Scientist: How does a binder cover a water-repelling patch on neighbouring helices while accommodating the charged side chains around it? That is the problem at this site on phosphoribosyl-dephospho-CoA transferase.

The target sequence is: MIDSAFVVLPHDLLWGMPLSALPDDAPQWAVDTLLAGQPVVVRRQAMPAGQVAVGLRGRGREQRYAASMWLTNVYRRVTPEQLIDCPSEHIQDWPALRALRQVRPVMDALERVWGVGGSAGFELASGIAALNQDSDLDLILRTPAPFSRRCAAELVEALAASVCRVDVQLQLDQGAVALREWARPAGRVLLKTASGARLVSDPWHLAEVCA

The starting minibinder is: GFEPTPRQRRFIAFVRRYFRNRKAELAEELAASDDPERMRRKVERQLAEDARREKYHIKRIREVDY

Predicted complex (target, then binder):
């Protein structure tokens, strides 16, 4: 018996999207990424059962294309958590990869699940060039239990010593919040949910809204 | 050995503060416990584990090349 309770999370990288999942008027660069065997990135957007929202990325920063695919087409999945070991044999030692190695013991010390997203995650997972000298390091920190604003501020200050800009997204069941926003001493923060973004005071203790 | 860089010092300071805050949290749990003898043993075990983990992470910070 095969249990197909397949769950993907935002920022996961997926292989297997067929060309037929793109509309006929999709940009040629997007078609080319699939022909080249590039993975797609899971997006935070609600989709009908059996489907997942994905994003295709091209070489240019502006080359982003929103699409969807059937989960049954996925043949390989790489999660941000699987990418925290940066192999020493990586050809280019970009600042983002040096930062990753240097911050790893700090991130591990939190004793929470964390991972690598963005261009660094994409290049590490696929071997396809996505980093350059100016790239940020994008990290995911899984925070199902609350993470205090004070700890967030202290972590932001520590990570500011990194050789490149390090951006951390706090991931919750309800959505994601930027570490730098949560690090502010007070105020509402933008919670990015599957149905949209909303301003909240405390992402872990949302006021229930009755329709 | 090798003196820590300013970056390593900031990382070490963060880790030390993080574990100090965890000690304070454990002390609050003990003070609030309905079964303080059982909770004390749990807290003592957790503090010993935390001390080992803190030392390990600080060592890793010092060992990362530059």
């Amino acid at each position: 018996m095969i249990d197909s309770a397949f769950v993907v999370l935002p920022h996961d990288l997926l292989w297997g999207m067929p060309l037929s999942a793109l509309p006929d008027d999709a940009p040629q660069w997007a078609v080319d990424t699939l022909l080249a065997g590039q993975p797609v990135v899971v997006r935070r957007q609600a989709m009908p059962a059996g489907q997942v929202a994905v994003g295709l990325r091209g070489r240019g920063r502006e080359q982003r294309y929103a699409a969807s695919m059937w989960l049954t087409n996925v043949y390989r999945r790489v999660t941000p958590e699987q990418l925290i070991d940066c192999p020493s044999e990586h050809i280019q030692d970009w600042p983002a990869l040096r930062a990753l190695r240097q911050v790893r013991p700090v991130m591990d010390a939190l004793e929470r699940v964390w991972g690598v997203g963005g261009s660094a995650g994409f290049e590490l997972a696929s071997g396809i060039a996505a980093l350059n000298q100016d790239s940020d390091l994008d990290l995911i920190l899984r925070t199902p239990a609350p993470f205090s604003r004070r700890c967030a501020a202290e972590l932001v200050e520590a990570l500011a010593a990194s050789v490149c800009r390090v951006d951390v997204q706090l991931q919750l069941d309800q959505g994601a919040v930027a570490l730098r926003e949560w690090a502010r001493p007070a105020g509402r923060v933008l919670l990015k949910t599957a149905s949209g973004a909303r301003l909240v005071s405390d992402p872990w203790h949302l006021a229930e809204v009755c329709a | 050995g090798f003196e820590p860089t300013p970056r390593q010092r900031r990382f070490i300071a963060f880790v030390r503060r993080y574990f100090r805050n965890r000690k304070a949290e454990l002390a609050e749990e003990l003070a609030a416990s309905d079964d303080p003898e059982r909770m004390r043993r749990k807290v003592e075990r957790q503090l010993a584990e935390d001390a080992r983990r803190e030392k390990y992470h600080i060592k890793r910070i010092r060992e990362v090349d530059y």

Colleague: Every structure and outcome here comes from prediction, not from measurement. The binder has 66 residues, so higher numbers always belong to the target. Its first helix lays F11, F14 and Y18 across a patch that includes target V106, L110 and A158. Its second helix runs past target P105, D108 and E111. Each candidate is compared with the parent, the best design so far.

Scientist: What does F19L/I61W do?

Colleague: It is predicted to be strongly deleterious. In the parent, F19 on the first helix only grazes target A109 and E111, while I61 on the second rests against P105 and V106. The candidate has no reliable placement. Tryptophan may be too bulky there, but either substitution could be responsible.

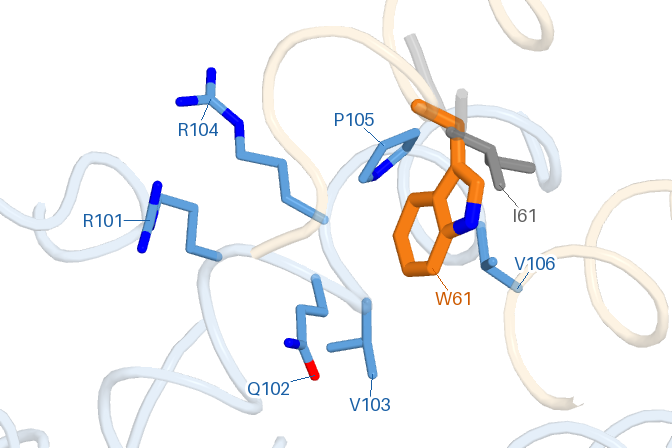
I61W is overlaid on the parent's pose near target P105 and V106, with the old side chain gray, the new one orange and target residues blue. Dashes in these pictures mark polar contacts in a single prediction; a bond that most other predictions lack is treated as absent in the text.

Scientist: And Y18I/H57V?

Colleague: This pair is expected to hurt. Binder Y18 hydrogen-bonds to the backbone of target L110 and lies against L110 and C151, which isoleucine scarcely reaches. On the second helix, V57 trades histidine's contacts with D108 and A109 for P105, and binder R60 loses its salt bridge to D108. Shorter reach at either position may contribute.

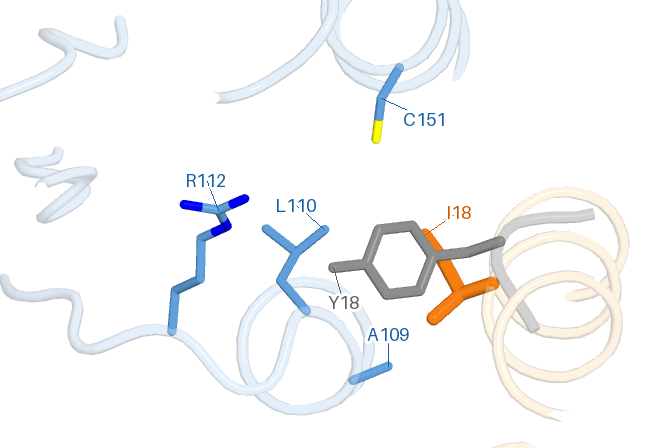
Y18I is shown with target A109, L110 and C151.

Scientist: How does F11R/H57L fare?

Colleague: It is far less likely to bind, by the model. Binder F11 covers target Q102, V103, V106 and A158. Arginine keeps V106 and A158 and hydrogen-bonds to S162 and the A158 backbone, but binder R7 and R10 lose their own hydrogen bonds. L57 exchanges D108 for P105. A charge probably suits this greasy patch poorly, although leucine may share the blame.

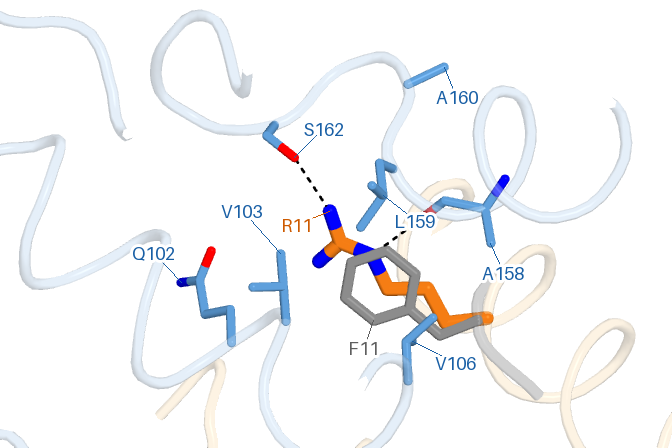
F11R appears among target V106, A158 and S162.

Scientist: What about R53M/D65P?

Colleague: That is expected to hurt badly. R53, on the second helix, forms a salt bridge with target E111, while D65 in the binder's tail just brushes Q102. No dependable complex emerges. Methionine cannot pair charges with glutamate, which is a plausible cause, though the proline's effect is not separated.

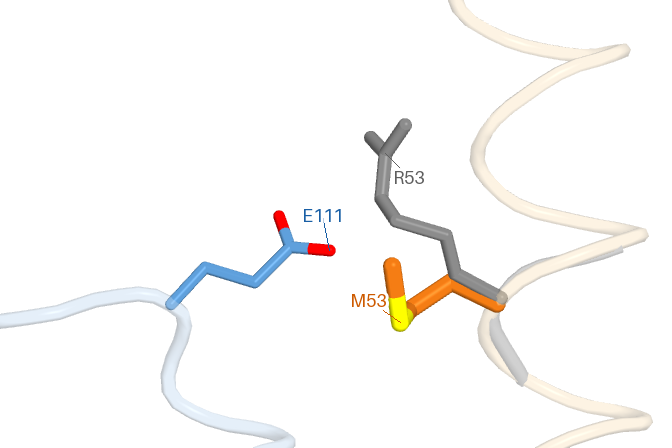
R53M is superimposed on the parent's pose beside target E111.

Scientist: What follows from E49R/R52E?

Colleague: The swap is predicted to be beneficial, and this candidate becomes the parent. Neither second-helix position had a steady target contact. Now R49 forms a salt bridge with target E111, while E52 remains unengaged. Replacing an acid with a base near E111 plausibly improves the charge match, but the gain belongs to the pair.

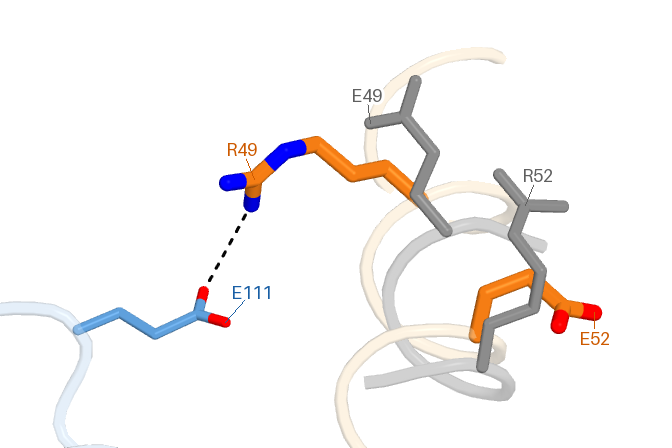
E49R/R52E is shown with target E111.

Scientist: On that parent, what does F14Y/H57D do?

Colleague: By the model, it makes binding much less likely. Binder F14 nestles among target V106, L110, C151, E154, L155 and A158. H57 meets D108 and A109 and, in this parent, hydrogen-bonds to E111. The candidate cannot be placed with confidence. Burying a hydroxyl could be costly, as could putting aspartate beside the target's acids.

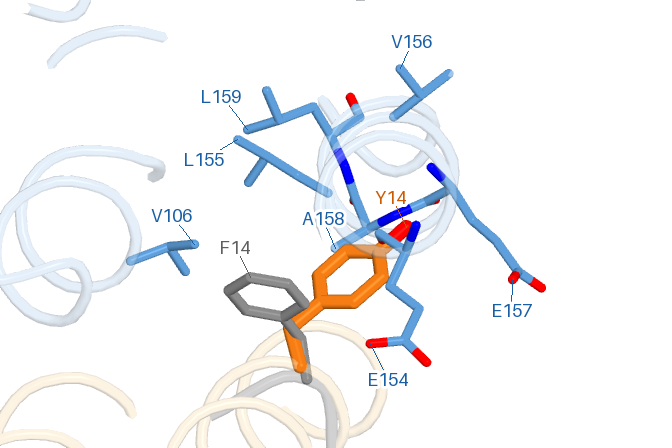
F14Y is laid onto the parent's pose among target V106, E154, L155 and A158.

Scientist: And F14V alone?

Colleague: It is predicted to be highly deleterious. The contacts of the phenylalanine ring disappear, and the binder sits differently, with V14 only skimming the target's Q28, V31 and L35. Valine is also nonpolar, so this position seems to need the ring's size and shape as well as its hydrophobicity.

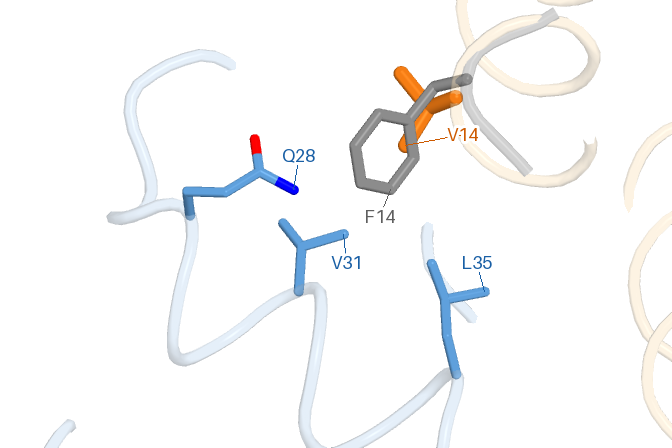
F14V is shown near target Q28, V31 and L35, with the parent laid onto the new pose.

Scientist: Where does R17A/R22M rank?

Colleague: Far below the parent, as the pair is expected to hurt greatly. These first-helix arginines form salt bridges, R17 with target E154 and R22 with E111. Alanine and methionine cannot, and no trustworthy arrangement is found. Charge pairing at the rim probably matters, though neither arginine's share is isolated.

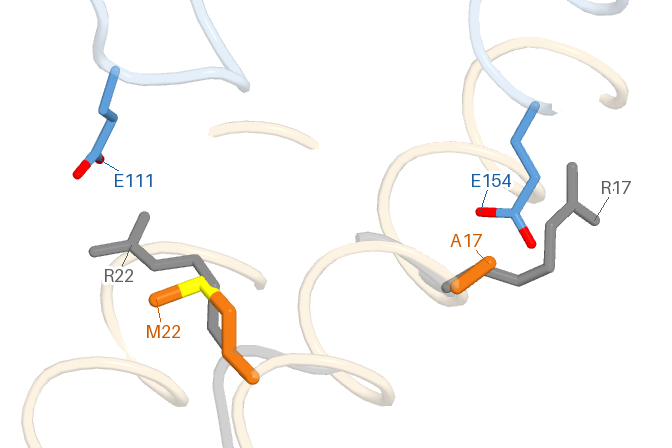
R17A/R22M appears with target E111 and E154.

Scientist: What happens with R7Q/Y66F?

Colleague: It is predicted to be neutral, so the parent stays. R7, early in the first helix, hydrogen-bonds to target Q102 and leans on Q102 and A161; glutamine makes only glancing contact. At the binder's tip, residue 66 moves from target R101 to Q102. Binder I61 also loses V106, and V64 loses Q102. The contacts do not explain why these losses cost so little.

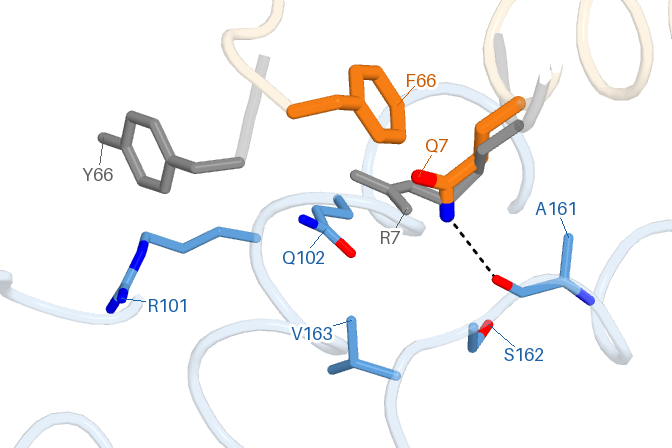
R7Q/Y66F is drawn with target R101, Q102 and A161.

Scientist: How about R53N/R60V?

Colleague: This candidate is much less likely to bind, by the model. N53 still touches target E111, but without a salt bridge. Further along the second helix, V60 keeps P105 and gives up the bridge to D108. Binder I61 and V64 lose some packing too. Removing R60's like-charge encounter with target R104 apparently does not repay these losses.

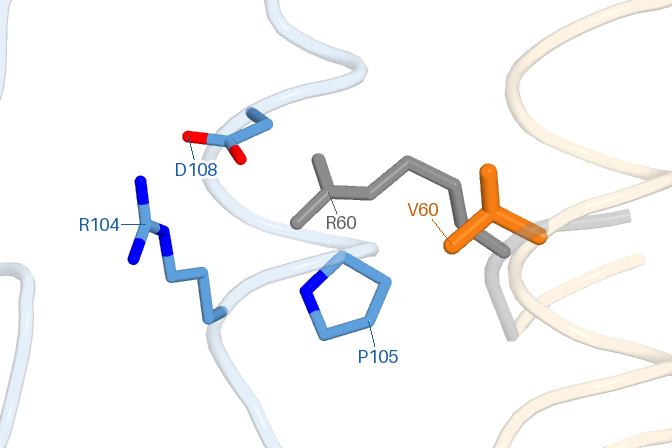
R60V is shown beside target R104, P105 and D108.

Scientist: And R60W by itself?

Colleague: A strongly deleterious effect is predicted. Binder R60 lies on target P105 while pairing with D108, and with tryptophan there is no convincing placement. The ring offers surface but no charge, so the missing salt bridge, the added bulk or both may be responsible.

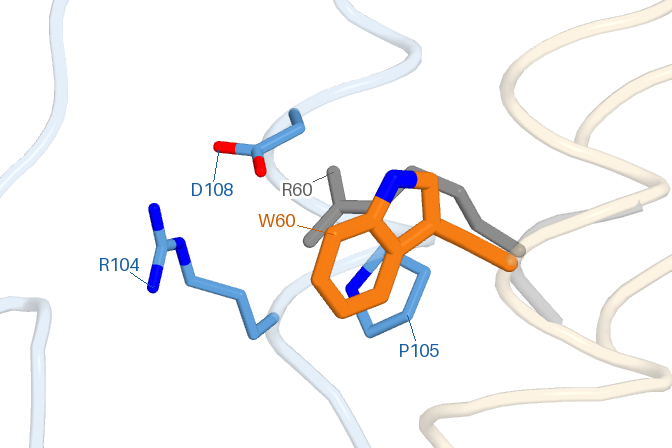
R60W is overlaid on the parent's pose near target R104, P105 and D108.

Scientist: What does R53P do?

Colleague: It is expected to hurt severely. Proline cannot replace arginine's salt bridge to target E111, and the binder's position becomes uncertain. Proline also lacks the backbone amide hydrogen that a helix uses, so it may distort the second helix.

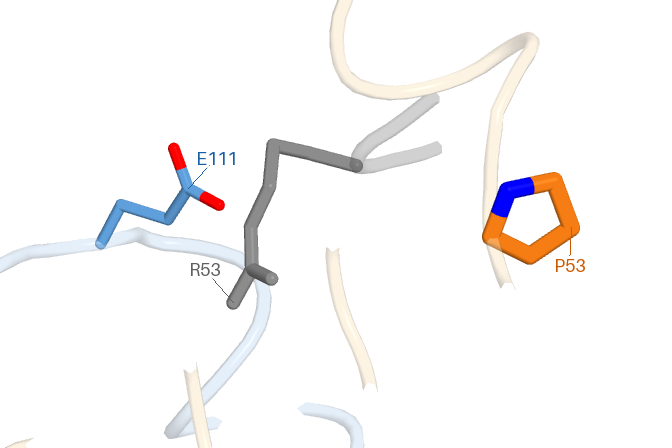
R53P is laid onto the parent's pose next to target E111.

Scientist: How does F11M/H57Y compare?

Colleague: The model makes it less likely to bind. In this parent, binder F11 contacts target V103, V106 and A158, whereas methionine meets Q102 and V106. Y57 keeps D108 and A109 and adds P105, but loses histidine's hydrogen bond to E111. Methionine may span the target's helices less well, though both substitutions could contribute.

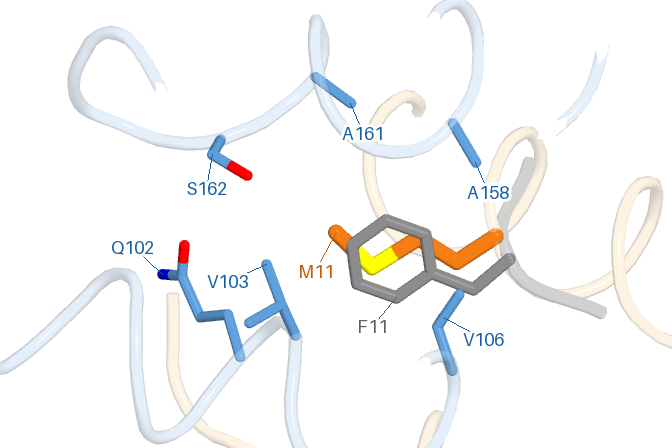
F11M appears with target Q102, V103, V106 and A158.

Scientist: And F11D?

Colleague: That substitution is predicted to be deleterious. Aspartate makes no lasting contact, abandoning target V103, V106 and A158. The binder shifts, its R7 and R10 leave A161, and R10 loses its hydrogen bond to the E157 backbone. A short, charged side chain is presumably a poor cover for this nonpolar surface.

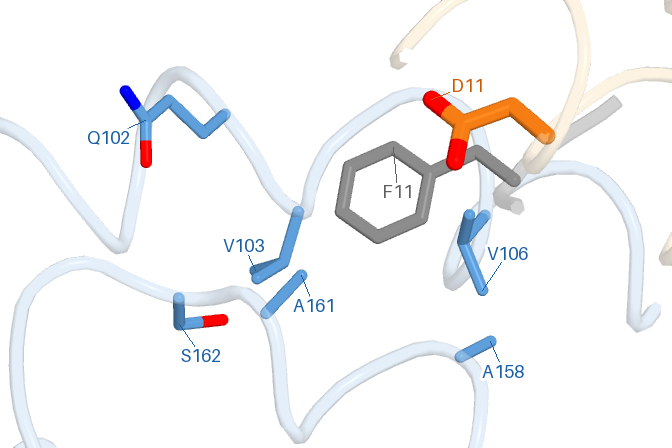
F11D is shown with target V103, V106, A158 and A161.

Scientist: What about Y66F on its own?

Colleague: It is expected to help, and it is carried forward. Y66 rested on target R101, while F66 has no steady partner. Binder V64 now meets R101, D65 hydrogen-bonds to Q102 and R17 lies against E154, although F14 loses C151. The benefit may be indirect, through a resettled tail. It also suggests that R7Q offset a gain in the earlier pair.

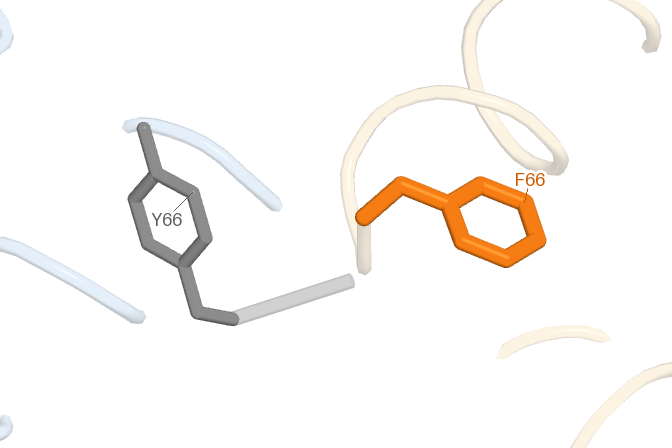
Y66F is shown with the parent laid onto the new pose and no target residue near enough to draw.

Scientist: What comes of F19S/I61W?

Colleague: Binding becomes far less likely, by the model. Binder F19 has only a light touch on target A109, I61 sits against P105 and V106, and the candidate finds no reliable position. Both candidates with I61W fare badly, which hints at crowding, but both also remove F19, which might support the binder's own fold.

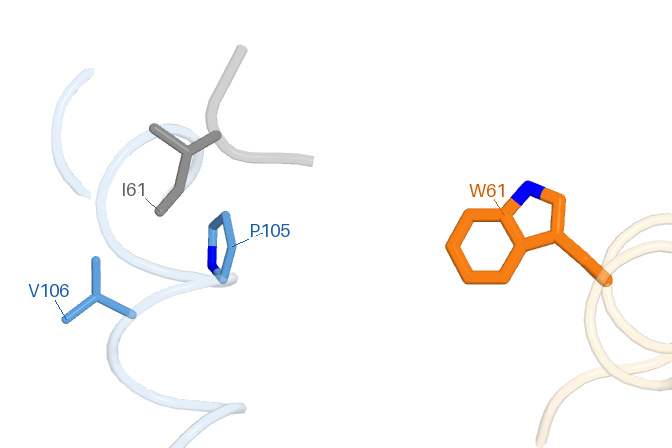
I61W is superimposed on the parent's pose beside target P105 and V106.

Scientist: And D65P/F66D?

Colleague: This pair is predicted to be beneficial and gives the new parent. P65 hydrogen-bonds to target Q102 through its backbone, replacing aspartate's bond. D66 brushes Q102, where F66 had no steady contact, and binder R7 loses its hydrogen bond to Q102. Proline may steady the tail, but the contacts do not settle the cause. Its presence here makes R53M the likelier culprit in R53M/D65P.

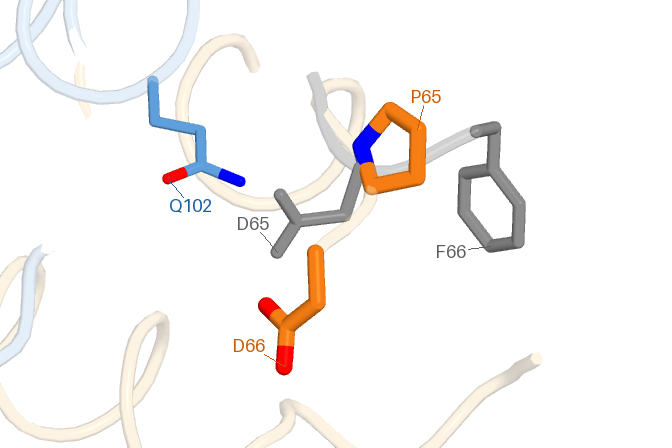
D65P/F66D is drawn with target Q102.

Scientist: Which design ranks highest overall?

Colleague: That last candidate, which the model rates far more likely to bind than the start. Relative to the starting sequence, it carries E49R/R52E/D65P/Y66D.

Its sequence is: GFEPTPRQRRFIAFVRRYFRNRKAELAEELAASDDPERMRRKVERQLARDAEREKYHIKRIREVPD

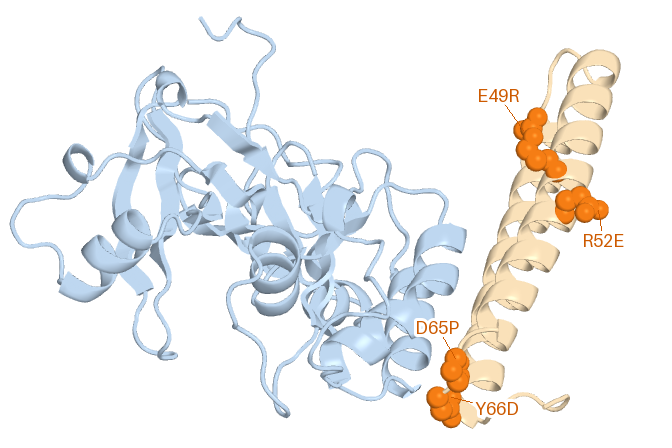
The whole final complex shows the target in pale blue and the binder in pale orange, with side chains that differ from the start as orange spheres.

Scientist: So what does this target want from a binder?

Colleague: The predictions favor an aromatic core on the first helix: F11 over target V103, V106 and A158, F14 between the target's helices, and Y18 reaching the L110 backbone. The case is clearest for F11 and F14, where single substitutions are expected to hurt. On the second helix they favor keeping H57 against D108 and A109, and I61 against P105 and V106, though that evidence comes from paired substitutions.

Around the core, they favor arginines facing the target's acids: R17 at E154, R22 and R53 at E111, and R60 at D108. E49R/R52E fits that pattern, although R49's salt bridge is not among the final design's contacts. The predicted gains come at the periphery, from that swap and from the tail near target R101 and Q102. They argue against shrinking or charging the core phenylalanines, stripping positive charge from beside the acids, putting tryptophan at 60 or probably 61, and placing proline within the helix at 53.